The surface that the binder covered lay mostly along a helix of the target, an AlpA family phage regulatory protein from Polymorphobacter glacialis. The binder was an antibody Fv. All structures and effects on binding described here were inferred by computation, and none was observed in an experiment.

Target sequence: MNTAFDEGPRIYRAGQLYNVVGLKRNAIEQRMQQNDFPKPIILGPRSKGWLVHEVHSWLLERKAQRDATGQGHNPCPRPKARAG

Starting design: VH: EVQLVESGAEVKKPGASVKVSCKASGYTFTLYFIHWVRQAPGQRLEWMGWITGNLGITKYSQKFQDRVTITRDTSASTAYMELSSLRSEDTAIYYCARLMYILYLTSTFTVTLALDYWGQGTLVTVSS VL: QSALTQPASVSGSPGQSITISCTGTSSDIGKYNSVSWFQQHPGKAPKLMLYDVSKRASGVSSRFSGSKSGNTASLTISGLQAEDEADYYCSSDGEGMPFVFGGGTKLTVL

Predicted starting complex, target first:
């Protein structure tokens, strides 16, 4: 079993998540409903967290998306598998 | 264990196209980028481009951008590189490689990137 | 940006230490710690040896070490063995995550 991540925290809780991704709770919830953010795992009855490597992969994909659409050109109005 | 297995060697004529596959196993394919790197006989490694695992975003080397297309099929855990309008100088071994990344939280703006696992290479021979 | 510069060849005797340099610019090696080293035996794929300047990839002998000073990264191999005879490449990322490779160094063990 190979993972790209160190032995740092394996789970983000909601409070940590805001600082890492720079989004507030409502924005994260909306993205999850649209399948545009990793879904949390259930840690207990009122306890959930996000896998660190999934959040970091999401961040890196966002950087890639920005870098690929480039400076000075308009994003596609109806993005599709443009990422494909 | 992480493996990247590439398709078999190809012999092509000038002007044709070639499509090399790279089947990944042993990890969650959509969480990692795949890079394509080639090596002409006796020459240095040359980066061609990458594709992101989940969204399929691509970036190409300026040298190849008019002739290369990189795609992937997430259901098959497979990346593809297609090079068109082949020339004799395109004779090379074509590698896929997985991008490992490390985000260090105490300095959140620093990312370590490394190509940690490589395919075995696909020899493409273009003979005139 | 600029290609990374490596010496074309380096040689050493069994048991000796050798160092291979990899020189970039203030906008790649001088700015980022995403410096990797790859070993490539004839007919084989490159194998990641070091990443993040000095961290060893899994299963890599402690005889391999790395450092960086200014715009130059270095790979040091101590206790040279015959199996260390190979080509060695450095790499660094550029902005937007393209990889820049050095020209490679052929290590000969005499």

Numbering runs sequentially along each chain and follows no antibody scheme. Binder residues are marked heavy or light, and all others belong to the target.

At the start, heavy Leu31 rested on target Glu54 and Ser57, while heavy Phe33 and light Met97 covered Leu60 and Ala64. CDR-H2 gathered around Glu61, and CDR-H3 reached His56, Ser57 and Leu60. Each trial was compared with the current lead, initially this design.

Trial 1, heavy glycine 53 to glutamine, likely gave a poorer binder than the current lead. The backbone of this CDR-H2 glycine had hydrogen-bonded to target Glu61, and the variant could not be placed reliably. The loop may have had no room for a glutamine side chain.

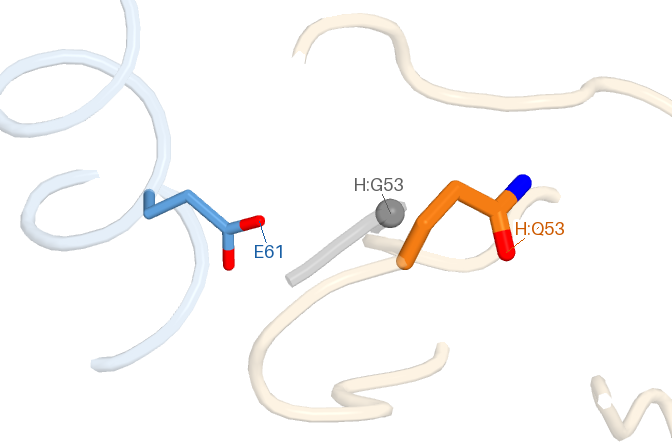
Heavy glycine 53 to glutamine near target Glu61, overlaid on the earlier pose, with the old residue gray, the new orange and the target blue. These views use one predicted model apiece and draw its polar contacts as dashes; the text goes by what most predictions agree on, which may be fewer bonds.

Following heavy glycine 56 to asparagine in trial 2, the target was predicted to be bound about as well as before. Neither residue made steady contact from this CDR-H2 position. In a shifted pose, heavy Tyr32 met His53 and heavy Thr52 lost its hydrogen bond to Glu61. The mutation was not kept.

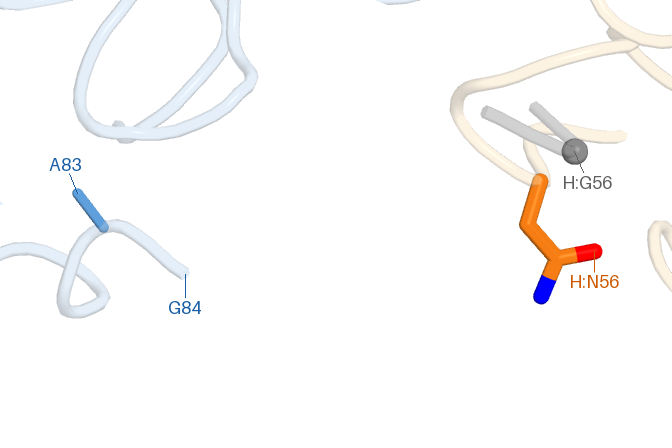
Heavy glycine 56 to asparagine, with target Ala83 and Gly84.

In trial 3, changing heavy tyrosine 32 to arginine decreased predicted affinity. The CDR-H1 tyrosine had only grazed target Thr3 and Ala4, yet the variant had no dependable pose. Its ring may have mattered more for supporting the loop than for those contacts.

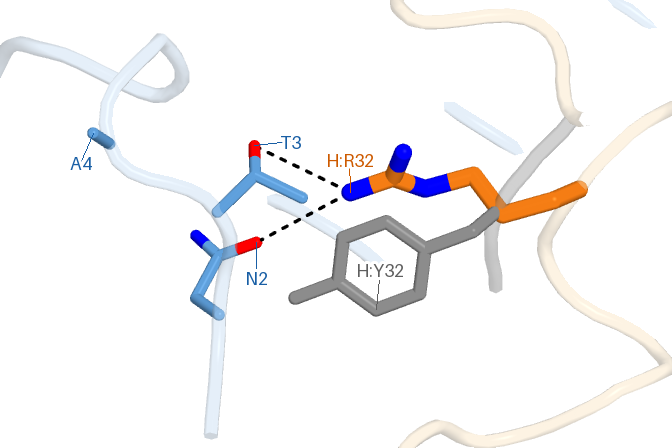
Heavy tyrosine 32 to arginine, with target Asn2, Thr3 and Ala4.

The CDR-H2 mutation of trial 4, heavy asparagine 54 to arginine, strengthened modelled binding. Asparagine had offered only a backbone hydrogen bond to target Glu61. Arginine kept it and added salt bridges to Asp36 and Glu61, while a shift in pose brought heavy Tyr32 against His53. A long, positive side chain appeared to suit this acidic patch, and the variant became the current lead.

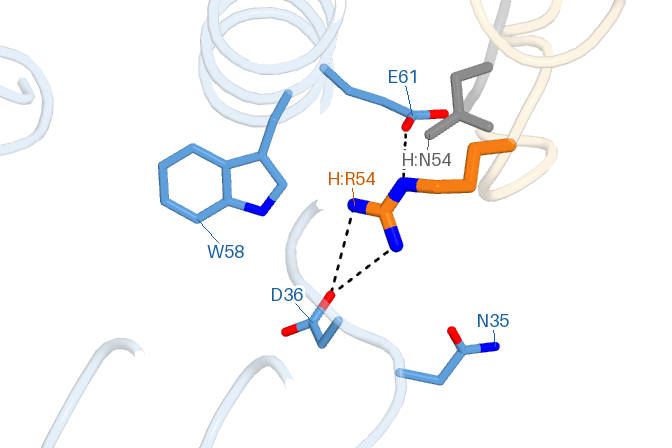
Heavy asparagine 54 to arginine, with target Asn35, Asp36, Trp58 and Glu61.

Applied to the current lead in trial 5, heavy leucine 31 to threonine was predicted to disfavor binding strongly. The CDR-H1 leucine had lain against Glu54 and Ser57, with its backbone hydrogen-bonded to Ser57. No convincing pose emerged with threonine, which was perhaps too short and polar to cover that surface.

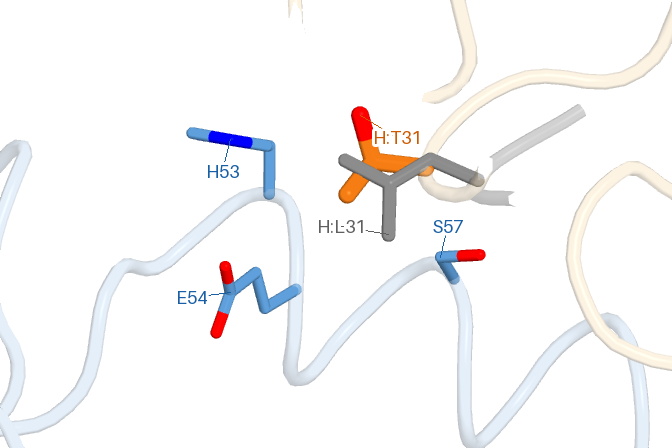
Heavy leucine 31 to threonine, with target His53, Glu54 and Ser57.

Trial 6, heavy leucine 55 to lysine, produced what was expected to be a better binder. Lysine preserved this CDR-H2 position's packing and backbone hydrogen bond with Glu61 and added a salt bridge to Asp36, which presumably outweighed the like charge of nearby Arg62. As the pose adjusted, heavy Lys59 hydrogen-bonded to the Asp67 backbone, and heavy Arg54 traded its backbone bond to Glu61 for packing. The mutation was carried forward.

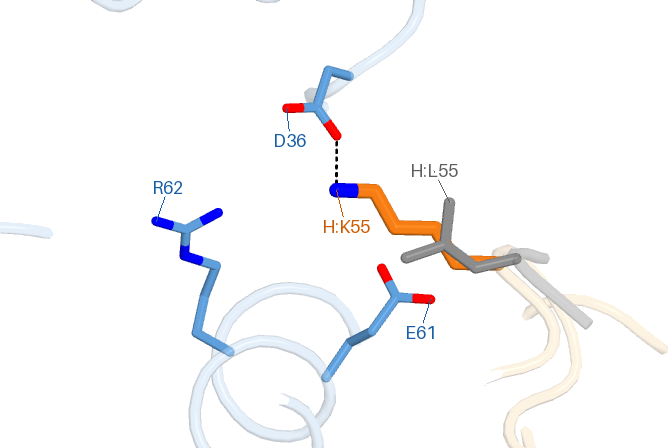
Heavy leucine 55 to lysine, with target Asp36, Glu61 and Arg62.

After heavy leucine 99 to tryptophan in trial 7, the target was predicted to be bound far worse. This CDR-H3 leucine had just brushed Leu60, and tryptophan found no lasting contact. The binder moved, gaining some contacts elsewhere but losing the hydrogen bonds from heavy Arg54 and heavy Lys59 to the backbones of Asn35 and Asp67. The bulky ring may have disturbed the base of the loop.

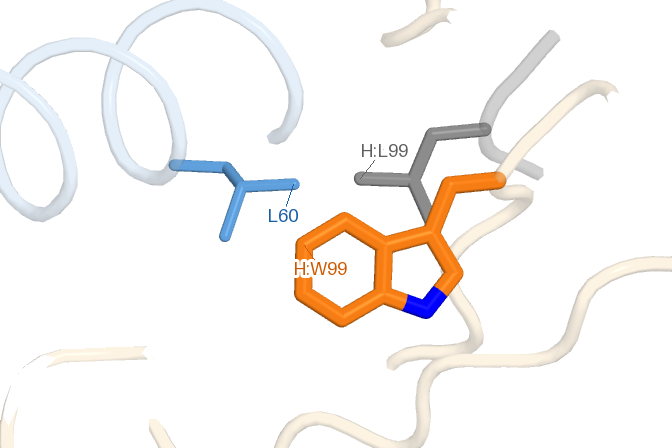
Heavy leucine 99 to tryptophan, with target Leu60.

In trial 8, the change of heavy leucine 31 to tyrosine lowered computed affinity. Tyrosine retained leucine's contacts, reached His53 and hydrogen-bonded to Glu54, but the pose shifted and heavy Arg54 lost its bond to Asn35. Fitting the larger ring may have cost more than its new contacts returned.

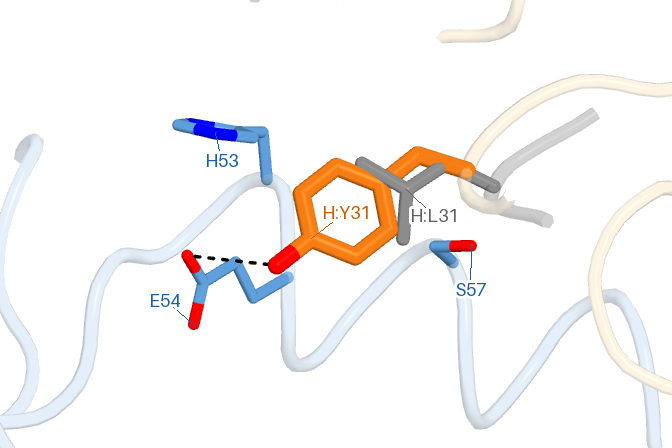
Heavy leucine 31 to tyrosine, with target His53, Glu54 and Ser57.

In CDR-H2, trial 9's heavy arginine 54 to glycine weakened predicted binding. The salt bridges and packing with Asp36 and Glu61 disappeared, as did the bond to Asn35, and glycine made only a backbone hydrogen bond to Glu61. Light Met97 also slipped off Leu60. This supported the inference that the acidic patch rewarded arginine's charge and reach.

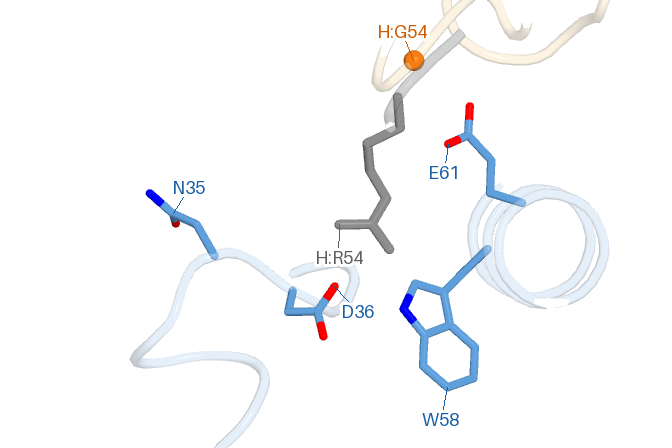
Heavy arginine 54 to glycine, with target Asn35, Asp36, Trp58 and Glu61.

Applied in trial 10, heavy tyrosine 32 to phenylalanine was computed to be roughly neutral for binding. Tyrosine had packed against and hydrogen-bonded to His53, whereas phenylalanine had no steady partner. Taken with the arginine result, this suggested that the aromatic ring mattered more than the His53 contact. Tyrosine stayed.

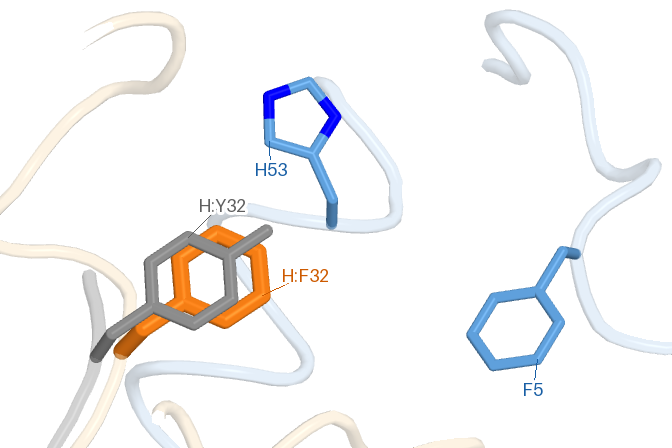
Heavy tyrosine 32 to phenylalanine, with target Phe5 and His53.

Trial 11, heavy leucine 31 to aspartate, was predicted to give a far poorer binder. Leucine's fit against Glu54 and Ser57 gave way to an uncertain pose. Repulsion from Glu54 may have contributed, but threonine and tyrosine had also fared worse, pointing to a preference for a medium-sized nonpolar side chain.

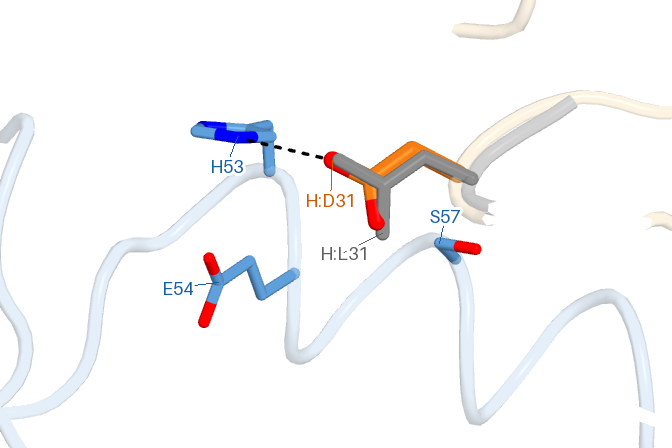
Heavy leucine 31 to aspartate, with target His53, Glu54 and Ser57.

Following heavy tyrosine 101 to phenylalanine in trial 12, the target was expected to be bound better than by the current lead. The CDR-H3 ring still sat against His53, His56, Ser57 and Leu60, although its hydrogen bond to His53 was gone and, with a shift in pose, so was that from heavy Arg54 to Asn35. The contacts alone did not explain the gain, but burying the hydroxyl may have cost more than its bond repaid. This variant became the current lead.

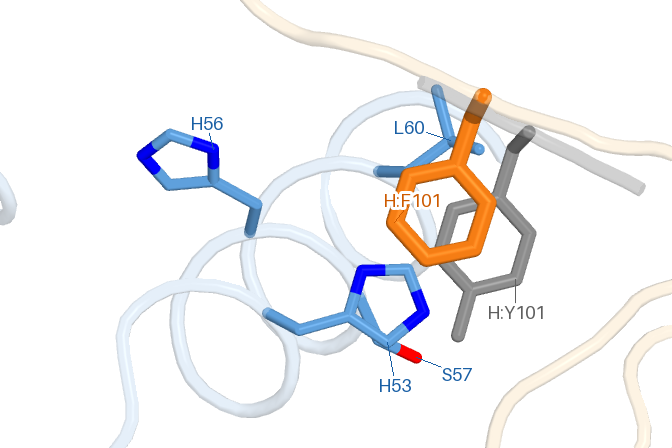
Heavy tyrosine 101 to phenylalanine, with target His53, His56, Ser57 and Leu60.

In trial 13, changing heavy leucine 103 to isoleucine hardly altered predicted affinity. This CDR-H3 position kept His56 but let go of Leu59. Elsewhere, heavy Leu105 met Tyr12 and heavy Arg54 regained Asn35, while heavy Thr52 lost its hydrogen bond to Glu61. The exchanges apparently balanced, and leucine was retained.

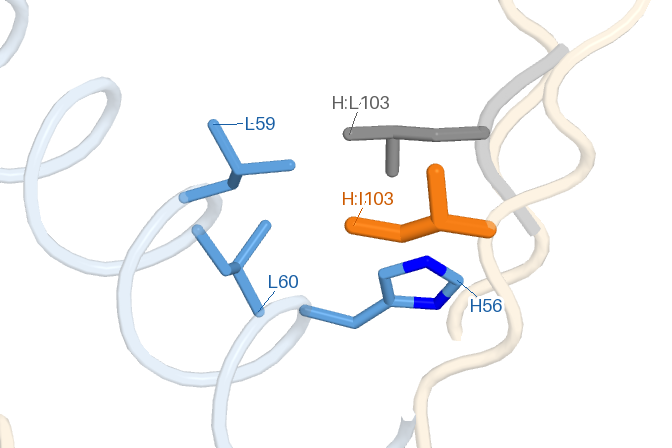
Heavy leucine 103 to isoleucine, with target His56, Leu59 and Leu60.

The CDR-H3 mutation of trial 14, heavy leucine 105 to proline, left modelled binding much as it was. Despite a shifted pose, proline touched Val20 and His56 as leucine had, so its compact nonpolar ring seemed sufficient. It was not adopted.

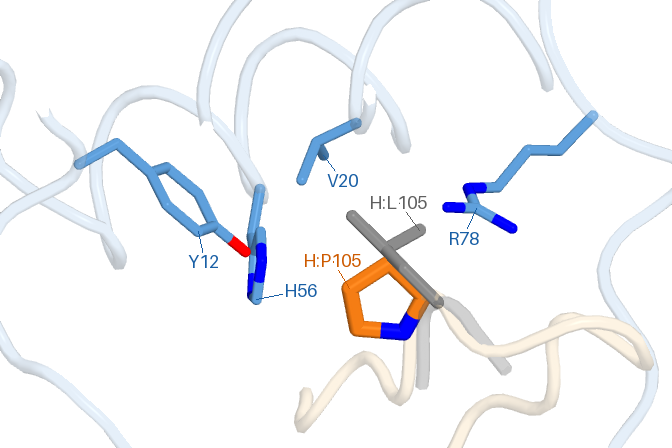
Heavy leucine 105 to proline, with target Tyr12, Val20, His56 and Arg78.

Applied to the current lead in trial 15, light asparagine 33 to tryptophan was predicted to make little difference to binding. The pose moved, but neither residue engaged the target steadily from this CDR-L1 position, and asparagine remained.

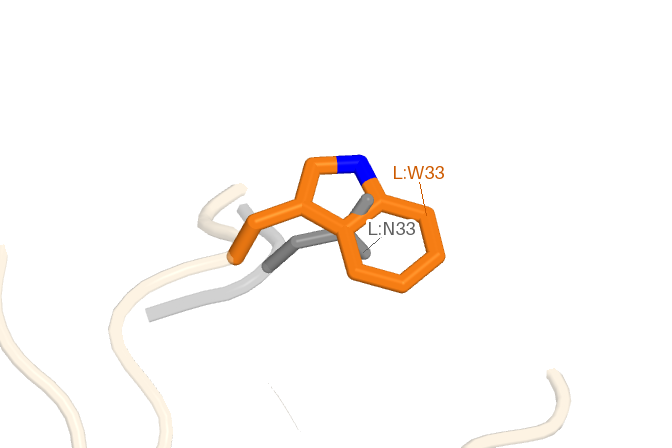
Light asparagine 33 to tryptophan, with the old binder overlaid on the new pose and no target residue near enough to draw.

Trial 16, heavy methionine 100 to leucine, yielded what was computed to be a much poorer binder. Neither CDR-H3 residue held a steady target contact. Heavy Tyr32 lost His53 and heavy Ile57 lost Glu61, while heavy Leu103 gained a backbone hydrogen bond to His56 and heavy Tyr117 touched Met1. These changes did not readily explain so large a drop, though the flexible methionine may have helped shape the loop.

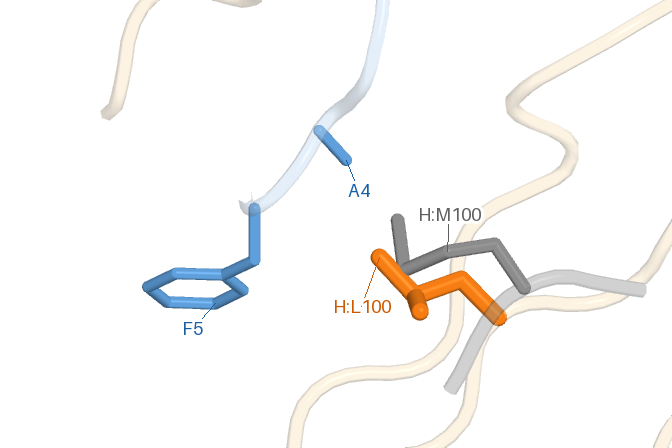
Heavy methionine 100 to leucine, with target Ala4 and Phe5.

After heavy phenylalanine 33 to glycine in trial 17, the target was expected to be bound far less well. The CDR-H1 ring had covered Leu60 and Ala64, and without it the binder could not be positioned with confidence. Glycine probably left that nonpolar patch exposed and may also have loosened the loop.

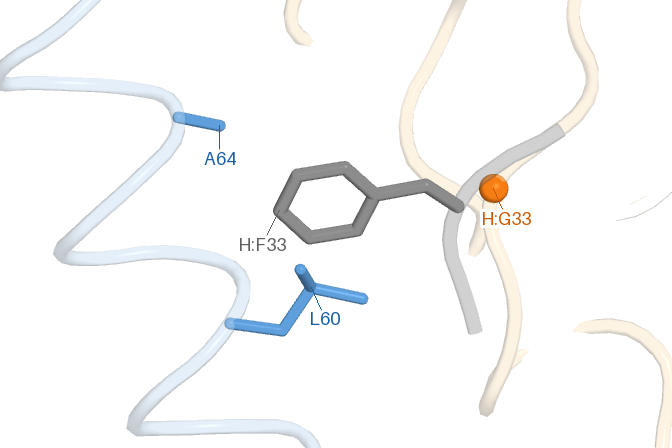
Heavy phenylalanine 33 to glycine, with target Leu60 and Ala64.

In trial 18, the change of heavy tyrosine 104 to arginine left predicted affinity about the same. Neither side chain made a persistent contact from this CDR-H3 position, and the mutation was not kept.

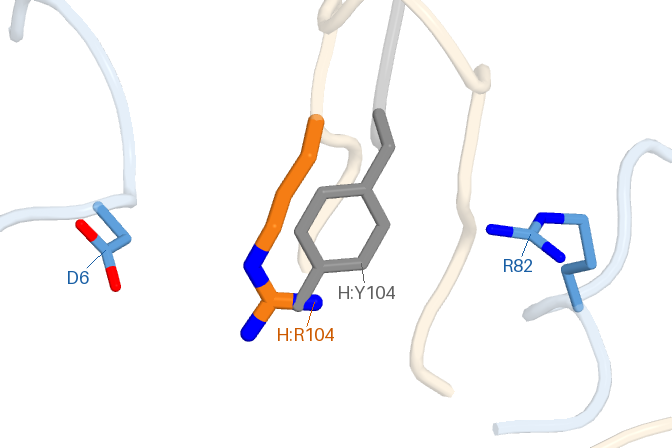
Heavy tyrosine 104 to arginine, with target Asp6 and Arg82.

The best design overall came from trial 12 and combined three heavy-chain mutations: asparagine 54 to arginine, leucine 55 to lysine and tyrosine 101 to phenylalanine. It was predicted to bind far better than the starting design, with moderate confidence in the modelled interface.

Final design: VH: EVQLVESGAEVKKPGASVKVSCKASGYTFTLYFIHWVRQAPGQRLEWMGWITGRKGITKYSQKFQDRVTITRDTSASTAYMELSSLRSEDTAIYYCARLMFILYLTSTFTVTLALDYWGQGTLVTVSS VL: QSALTQPASVSGSPGQSITISCTGTSSDIGKYNSVSWFQQHPGKAPKLMLYDVSKRASGVSSRFSGSKSGNTASLTISGLQAEDEADYYCSSDGEGMPFVFGGGTKLTVL

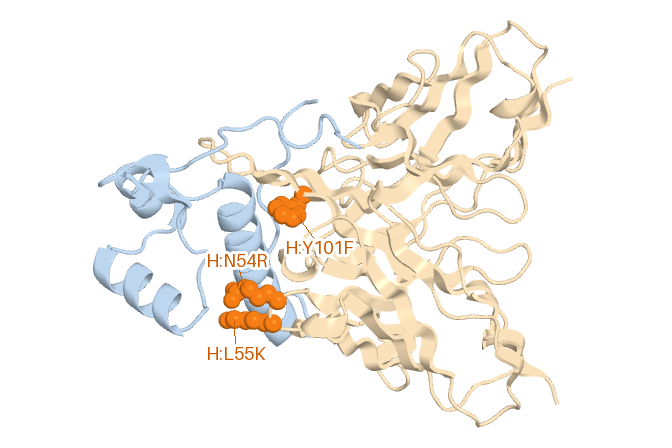
The whole final complex, with the target pale blue, the binder pale orange and the side chains that differ from the start as orange spheres.

The predictions favored a binder that laid nonpolar side chains along the target helix and brought positive charge to the acidic patch at Asp36 and Glu61. That meant leucine at heavy 31 against Glu54 and Ser57, phenylalanine at heavy 33 over Leu60 and Ala64, phenylalanine at heavy 101 among His53, His56, Ser57 and Leu60, and arginine and lysine at heavy 54 and 55. Heavy 103 and 105 tolerated the nonpolar replacements tried. The predictions disfavored short polar residues or tyrosine at heavy 31, and removal of the side chain at heavy 33 or 54. They also favored keeping an aromatic ring at heavy 32, glycine at heavy 53, leucine at heavy 99 and methionine at heavy 100, where having little side-chain contact with the target did not make a residue safe to replace.